The target is the nucleic acid/nucleotide deaminase of a polymorphic system toxin from Kutzneria, possibly just one domain of it.

Target sequence: MSTSEPSRPPWARDAVWAAEVGKEIDPATTDPRTHVTTGIVFDDDGFRFDELVISGEHSEWFVKADAYLREHLTSPAVRKPRLTAVPVASHVEVQLAMLMREFNIKHLTVVINHDSICSGFLSCPRAVAAILPRGSALTVWTRGAGLPSVLEGRRR

Starting nanobody, numbered sequentially rather than by an antibody scheme: EVQLVESGGGLVQPGGSLRLSCTASGMKYTSYAMGWYRQAPGNQRELAATITAIGIINYADSVKGRFTISRDKNTVYLQMNSLKPEDTAVYYCHLIIRRLVRPDLDYWGQGTQVTVSS

Computed backbone of the complex, before any changes:
Amino acid sequence: MSTSEPSRPPWARDAVWAAEVGKEIDPATTDPRTHVTTGIVFDDDGFRFDELVISGEHSEWFVKADAYLREHLTSPAVRKPRLTAVPVASHVEVQLAMLMREFNIKHLTVVINHDSICSGFLSCPRAVAAILPRGSALTVWTRGAGLPSVLEGRRR
Amino acid sequence: EVQLVESGGGLVQPGGSLRLSCTASGMKYTSYAMGWYRQAPGNQRELAATITAIGIINYADSVKGRFTISRDKNTVYLQMNSLKPEDTAVYYCHLIIRRLVRPDLDYWGQGTQVTVSS
């Protein structure tokens, strides 16, 4: 007898599905915002949400994520007064994590039109881990990936 | 405006079959979940079957094994076999647009009557 784990549905690990979904948000070469990351979001039952999540600094989720990360990161550089915005807060993954935390959503799947999860000093996995509580996770399909990335919460 | 157009209802004898269809239009995308609800006289509207764009299907217990839902993009079908008198109802096509931070939007067809009678 198997136990169901509602936070990570089996269909969300299907690369063929993810590639087909991703075609809806393939960057057009004529779009002046072709470098803007866009995400299509699904719940655990495979229902697609209407909203596209778009990277950038004009979203309320960017503002909330930026404020949260500035307060809860232990790095001396981030804690200084008048620091510039936390760059990773503008990313689809981090904005979505902040939304998930606010509405107590345990798991979502997102397909993004970028070929990698952001990295560097404060990466998307580390930012998501700081925002989401333990037991919550965000499954991310990057463009062209054969496997998803699961960004797990580690707060509390 | 989202519109749902059903067809395929009718009168059949017990044990018979019917196939319902519903075509949705006016949506921004074709990847929304769709399904069928039914309402018998004096009862609340209840789910019969749902299907997502990725093929996840749910059936009410009362129809499992007898009804089969399928879809082709924005058209959804309900094949109803081994019909019983208790399947008599108005069948409504349903489309749901999930929203992350606002209430979901539910769209309904006008309904098609299914009558199972000796």

Every structure and outcome here reflects a computer's prediction of the interface, and none was measured in a lab.

## Step 1: T52R/I97S

The binder's T52, in CDR2, rested against target G46, and its I97, in CDR3, lay against target D50. With T52R/I97S, the design came out behind in the prediction. The arginine hydrogen-bonded to the backbone of target D45 and leaned on F47, while the serine only grazed D50. Lost packing at 97 or crowding at 52 may have outweighed the new bond.

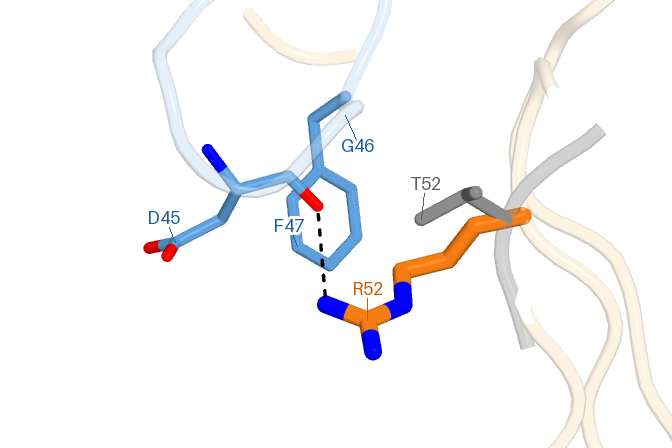
T52R near target D45, G46 and F47, with the old side chain gray, the new one orange and target residues blue. Only one of the repeated predictions is pictured each time, with dashes for its possible hydrogen bonds; some don't hold up in repeat predictions, and the text doesn't count them.

## Step 2: Y32H/I96L

Y32, in CDR1, both touched and hydrogen-bonded to target D50, while I96, in CDR3, met target F47. The Y32H/I96L variant ranked about the same, and the baseline stayed. Histidine still lay against D50, without the hydrogen bond, and leucine kept the F47 contact. Both swaps roughly preserved shape, which probably explains the tolerance.

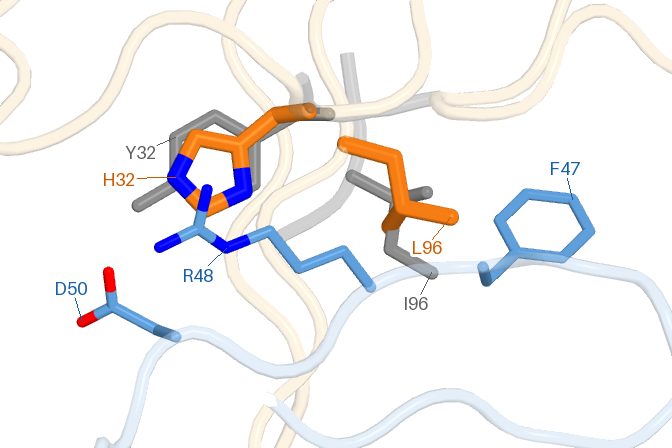
Y32H/I96L with target F47, R48 and D50.

## Step 3: Y29K/Y32N

Y29K/Y32N replaced two CDR1 tyrosines, the first lying along target R48 and the second bonded to target D50. By the model, this design was less likely to bind. Neither new residue held a lasting contact, and binder S31 lost its hydrogen bond to R48. Removing both rings may have loosened the loop, though the two effects could not be separated.

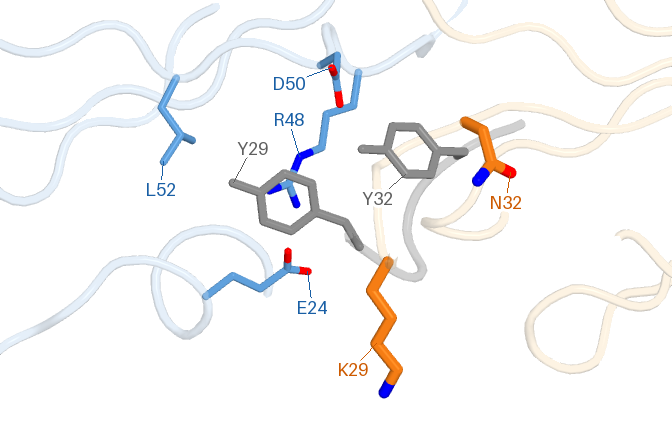
Y29K/Y32N with target E24, R48, D50 and L52.

## Step 4: A53S/I54F

In CDR2, A53 had no regular contact with the target, and I54 sat against target W11 and W17. A53S/I54F came out ahead in the prediction and became the baseline.

The serine hydrogen-bonded to W17 through both side chain and backbone, and the phenylalanine spread across target W17, F42, G46 and T109. CDR1 gained contacts with target E24 and F42, although a few others disappeared, including binder I56 with target W11. A broad ring plausibly suits this aromatic patch, but the serine's bonds could equally explain the gain.

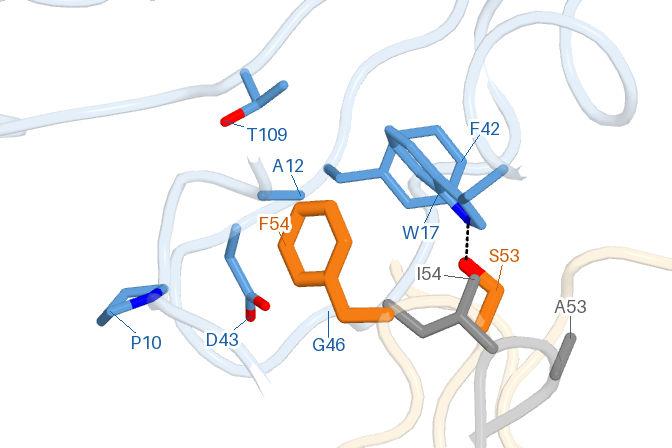
A53S/I54F among target residues including W17, F42, G46 and T109.

## Step 5: L100S

L100, in CDR3, nestled against target F49, E51 and L99, and its backbone hydrogen-bonded to E51. L100S ranked far worse, and the model could no longer place the binder with confidence. Serine keeps the backbone groups but little of the greasy surface, so leucine's hydrophobic packing was probably a main anchor.

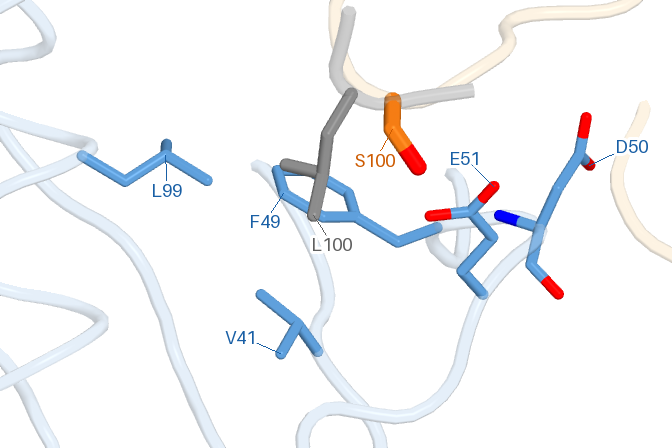
L100S with target V41, F49, D50, E51 and L99.

## Step 6: A33I

The methyl group of A33, in CDR1, touched the ring of target F47. A33I fell far behind in the prediction, with no reliable binding arrangement. If an alanine already reached F47, there was likely no room for a larger, branched side chain, however hydrophobic.

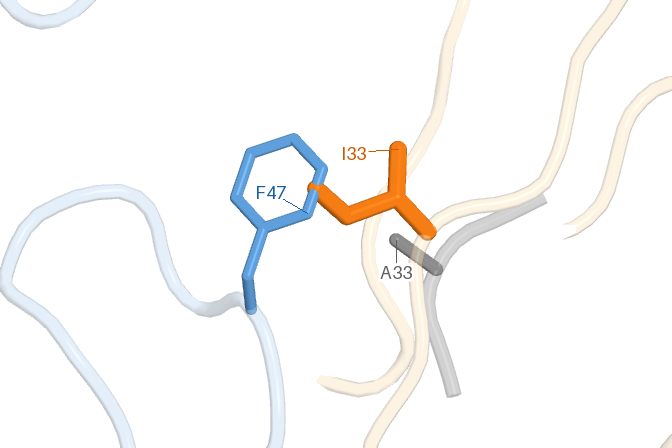
A33I beside target F47, with the variant overlaid on the earlier pose.

## Step 7: Y32V/F54T/I56L

This step combined Y32V/F54T/I56L. Y32 had touched target R48 and bonded to D50, F54 had covered the patch around target W17 and F42, and I56 had met target D45. The result ranked worse than the baseline.

Valine only brushed R48 and made no bond to D50. Threonine reached target W11, W17 and G46 but not F42, and leucine touched W11 and D45. Giving up two aromatic rings is a plausible cause, though no single swap can be blamed.

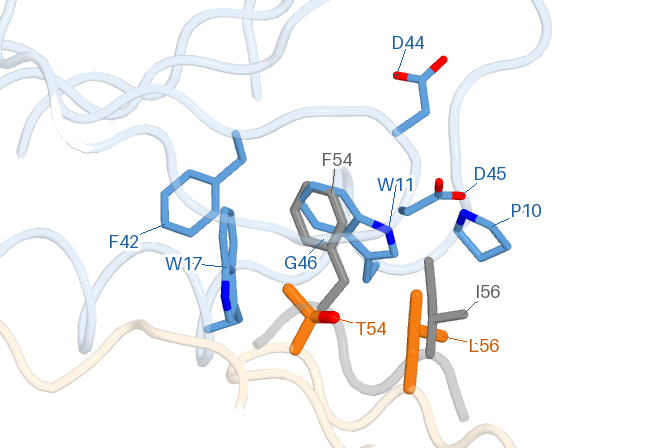
F54T/I56L among target residues including W11, W17, F42, D45 and G46.

## Step 8: I56Y/R98G

I56Y/R98G altered the CDR2 contact with target D45 and a heavily engaged CDR3 residue. R98 formed a salt bridge with target D43, lay along F47, R48 and F49, and made backbone-to-backbone hydrogen bonds with R48 and D50. The model judged the variant far less likely to bind and settled on no convincing complex. Glycine removes the charge and the long side chain while making the backbone floppier, so it was the likelier culprit.

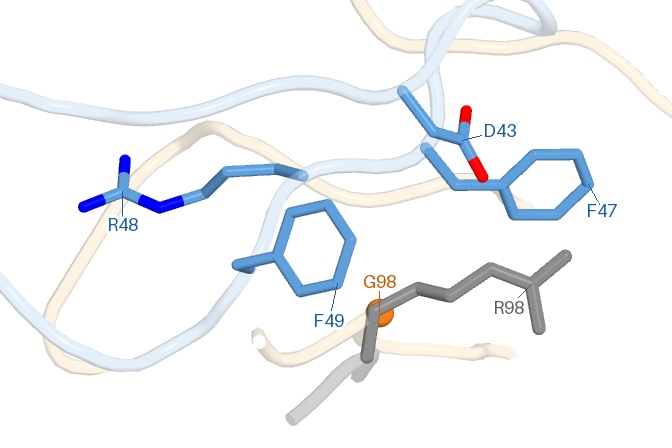
R98G with target D43, F47, R48 and F49, the variant overlaid on the earlier pose.

## Step 9: I96F

I96F put a ring where the CDR3 isoleucine had met target F47. It came out level in the prediction and was not kept. Phenylalanine still touched F47, but the binder shifted: F54 gained target V21 and E24, while Y29 and T30 lost their contacts with E24. Position 96 seemed able to absorb extra bulk without profiting from it.

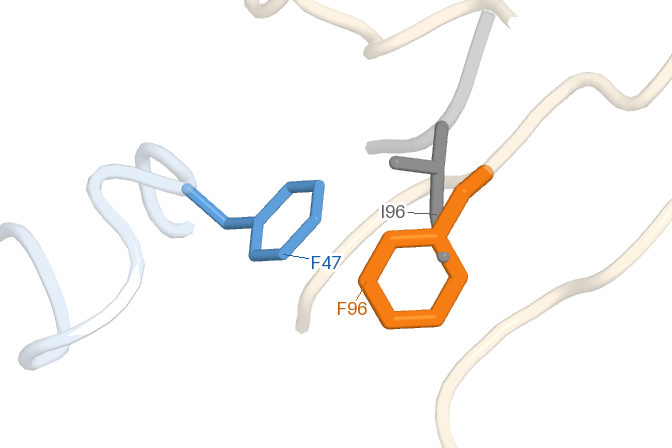
I96F next to target F47.

## Step 10: F54V/N58K

F54V/N58K changed two CDR2 residues: the ring covering target W17, F42, G46 and T109, and an asparagine with no stable contact. The ranking hardly moved, so the baseline stood.

Valine touched target W11, W17 and G46, and lysine just reached target D45. Binder S53 lost its bonds to W17, but I56 regained target W11 and V101 regained target L99. These trades may have cancelled out, and they suggest that a ring at 54 was not essential.

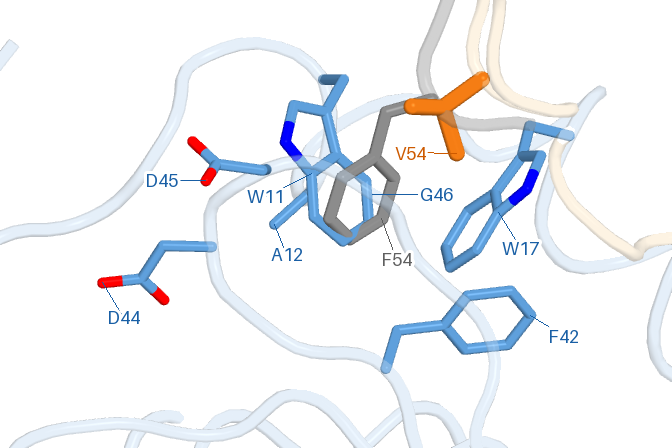
F54V among target residues including W11, W17, F42 and G46.

## Step 11: S31Q/A33G/R102L

In CDR1, S31 hydrogen-bonded to target E24 and R48 and touched F42, while A33 met target F47. R102, in CDR3, had no consistent partner. S31Q/A33G/R102L ranked better, and all three swaps were carried forward.

The binder shifted, bringing F54 against target V21 and E24 and moving Y29 to target D50, while T30 lost its bonds to E24. Glutamine only skimmed E24, glycine only skimmed F47, and leucine stayed off the target. The new residues' own contacts do not explain the gain. Extra room beside F47 may have let the binder settle differently, but that swap was never tested alone.

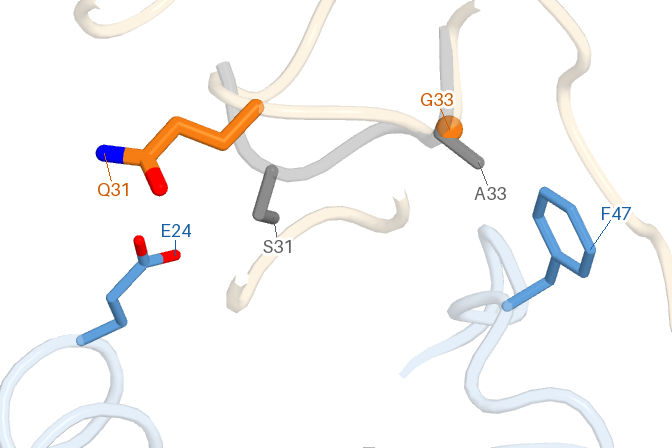
S31Q/A33G with target E24 and F47, the old binder overlaid on the new pose.

## Step 12: Y29R/R98L

Y29 now lay against target D50, and R98 still bridged to target D43 while running along F47, R48 and F49. Y29R/R98L came out far behind in the prediction, leaving the binder's position uncertain. Leucine offers hydrophobic surface but cannot pair with an aspartate. As in step 8, losing R98 was the probable cause, although the second swap may have contributed.

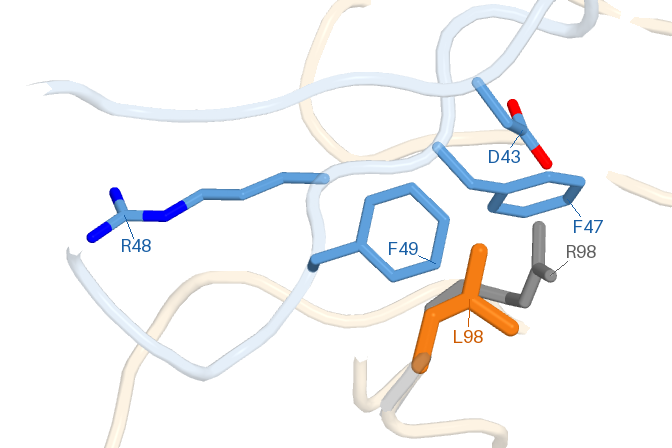
R98L with target D43, F47, R48 and F49.

## Step 13: T30W

T30, in CDR1, no longer held any steady contact with the target. By the model, T30W made binding far less likely. The binder adopted a different pose, with the tryptophan hydrogen-bonded to target D43 and touching F49 and I105. D43 and F49 had been partners of binder R98, so the new contacts probably came at the expense of a better arrangement.

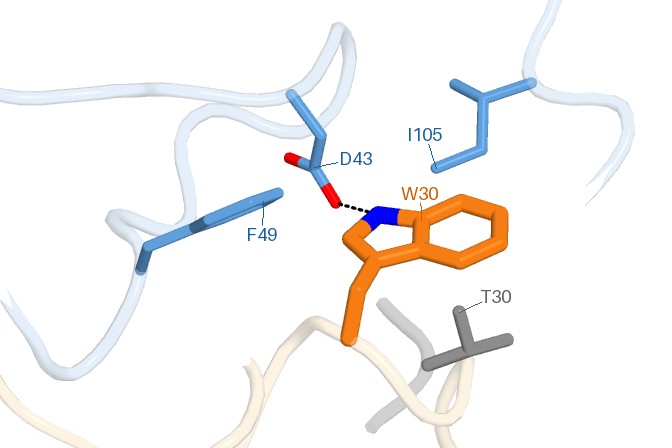
T30W with target D43, F49 and I105, the old binder overlaid on the new pose.

## Step 14: Y29H/F54M

Y29H/F54M replaced the tyrosine beside target D50 and the phenylalanine against target V21, E24 and F42. The prediction showed no real difference, and the baseline remained.

Histidine hydrogen-bonded to D50 while binder Y32 lost its own bond there, and methionine lay on target E20 and V21. Binder Q31, T50 and N58 picked up contacts with target R48, F47 and D45, respectively. One D50 bond had in effect replaced another, and flexible methionine seemed an adequate stand-in for the ring.

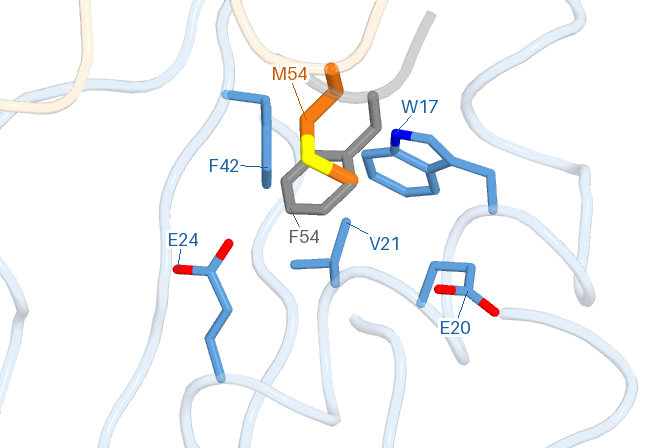
F54M with target W17, E20, V21, E24 and F42.

## Step 15: R98E

R98E reversed the charge of the residue that paired with target D43 and lay along F47, R48 and F49. It ranked far worse, and no dependable pose emerged. Glutamate would face a like charge at D43 and offers less length for packing. Because this swap came alone, it gave the clearest evidence that the predicted interface relied on R98.

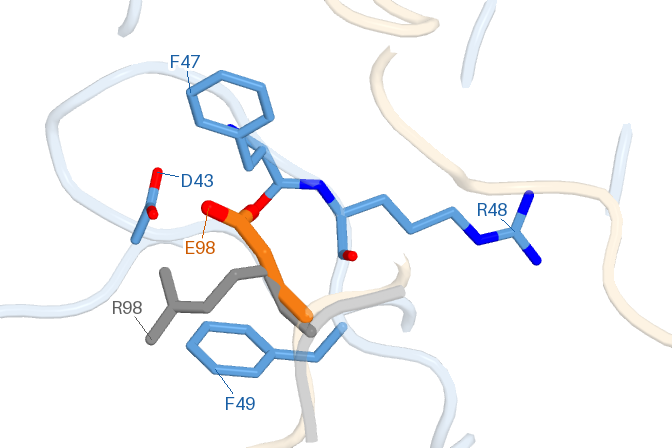
R98E with target D43, F47, R48 and F49, the variant overlaid on the earlier pose.

## Step 16: Y32L/G33V/F54W

Y32 was bonded to target D50, G33 was just in reach of target F47, and F54 lay on target V21, E24 and F42. With Y32L/G33V/F54W, the design dropped far behind in the prediction, and the model could not dock it convincingly. Valine at 33 recalled the branched isoleucine of step 6, making crowding at F47 a reasonable suspect. Losing the tyrosine or enlarging the ring at 54 may also have mattered.

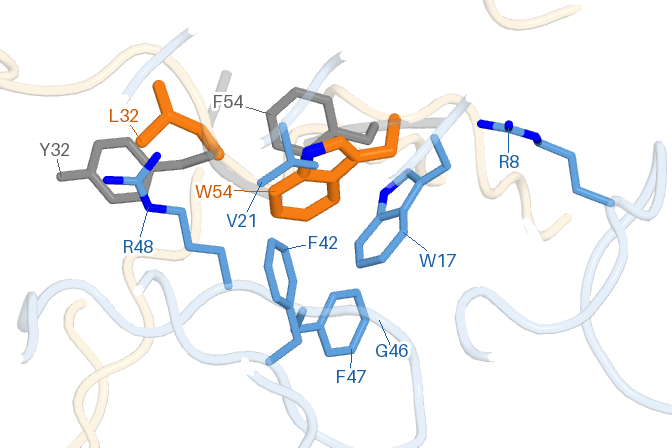
Y32L/F54W among target residues including W17, V21, F42 and R48.

## Step 17: Y29F

Y29F removed only the hydroxyl from the CDR1 tyrosine that lay against target D50. The model found this design more likely to bind, and it became the baseline. Phenylalanine made no persistent contact with the target, and binder V101 lost touch with target L99. The contacts do not account for the improvement; an effect on the shape of CDR1 is one possibility.

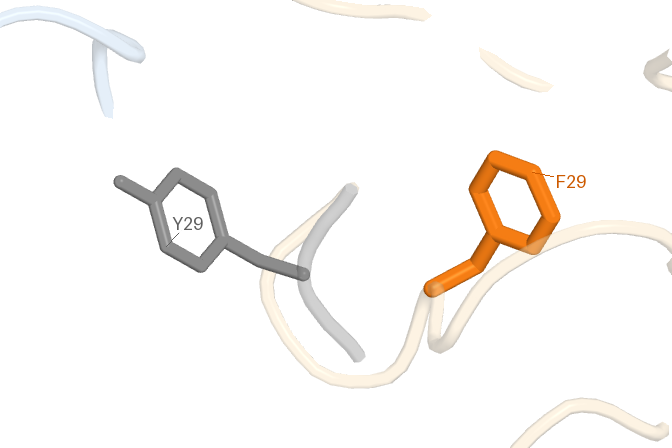
Y29F, with the old binder overlaid on the new pose and no target residue close enough to draw.

## Step 18: I96L/R99Y

I96L/R99Y changed two CDR3 residues. I96 met target F47, while R99 only brushed target F49, D50 and E51. The variant ranked far worse, with no trustworthy placement on the target.

Leucine at 96 had been tolerated in step 2, albeit in an earlier design, so suspicion fell on R99Y. The arginine may have complemented the acidic D50 and E51, or supported the loop between the R98 and L100 anchors.

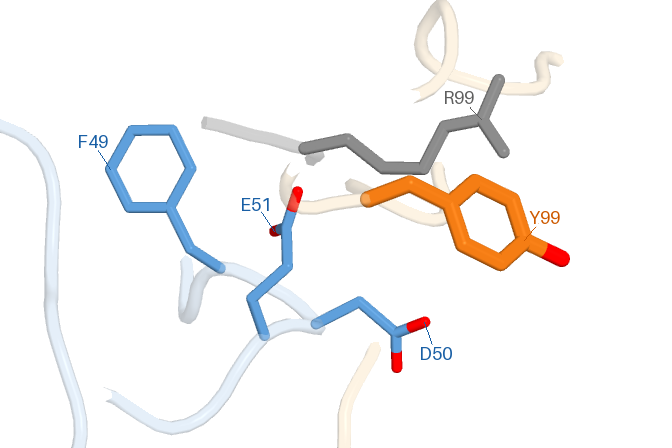
R99Y with target F49, D50 and E51, the variant overlaid on the earlier pose.

## The final design

The best design overall was that of step 17, carrying Y29F/S31Q/A33G/A53S/I54F/R102L. It ranked far better than the start, and its predicted interface was confident.

Final sequence: EVQLVESGGGLVQPGGSLRLSCTASGMKFTQYGMGWYRQAPGNQRELAATITSFGIINYADSVKGRFTISRDKNTVYLQMNSLKPEDTAVYYCHLIIRRLVLPDLDYWGQGTQVTVSS

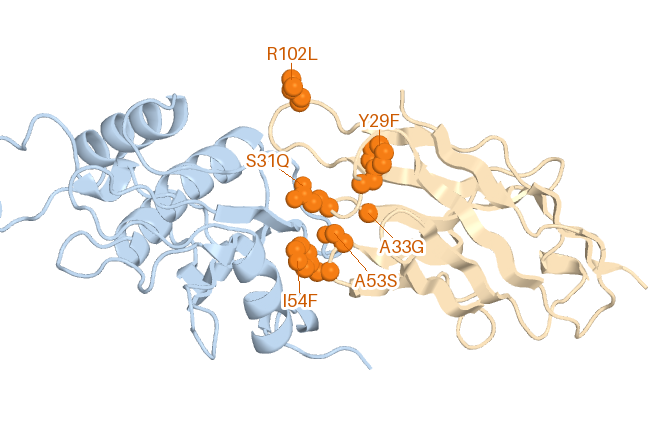
The final complex, with the target pale blue, the binder pale orange and side chains that differ from the start as orange spheres.

## What this target wants

The predictions favored a binder whose CDR3 gripped the target's stretch from F47 to E51. Position 98 called for arginine, which paired with target D43, lay over F47 and F49, and bonded to the D50 backbone. Position 100 called for a hydrophobic side chain such as leucine, against target V41, F49 and L99. Binder I97 and V101 added contacts with target D50 and F103.

Around target F47, the model preferred glycine or alanine at binder position 33, while accepting isoleucine, leucine or phenylalanine at 96. Position 54 was accommodating too: the final phenylalanine covered target E20, V21, E24 and F42, but designs with valine or methionine held level. In CDR1, a ring at 32 beside target D50 accompanied every design that held level or improved, and phenylalanine outranked tyrosine at 29 without a clear contact.

The predictions argued against replacing R98, making 100 small and polar, putting a branched side chain at 33 or tryptophan at 30, and, less certainly, swapping R99 for tyrosine.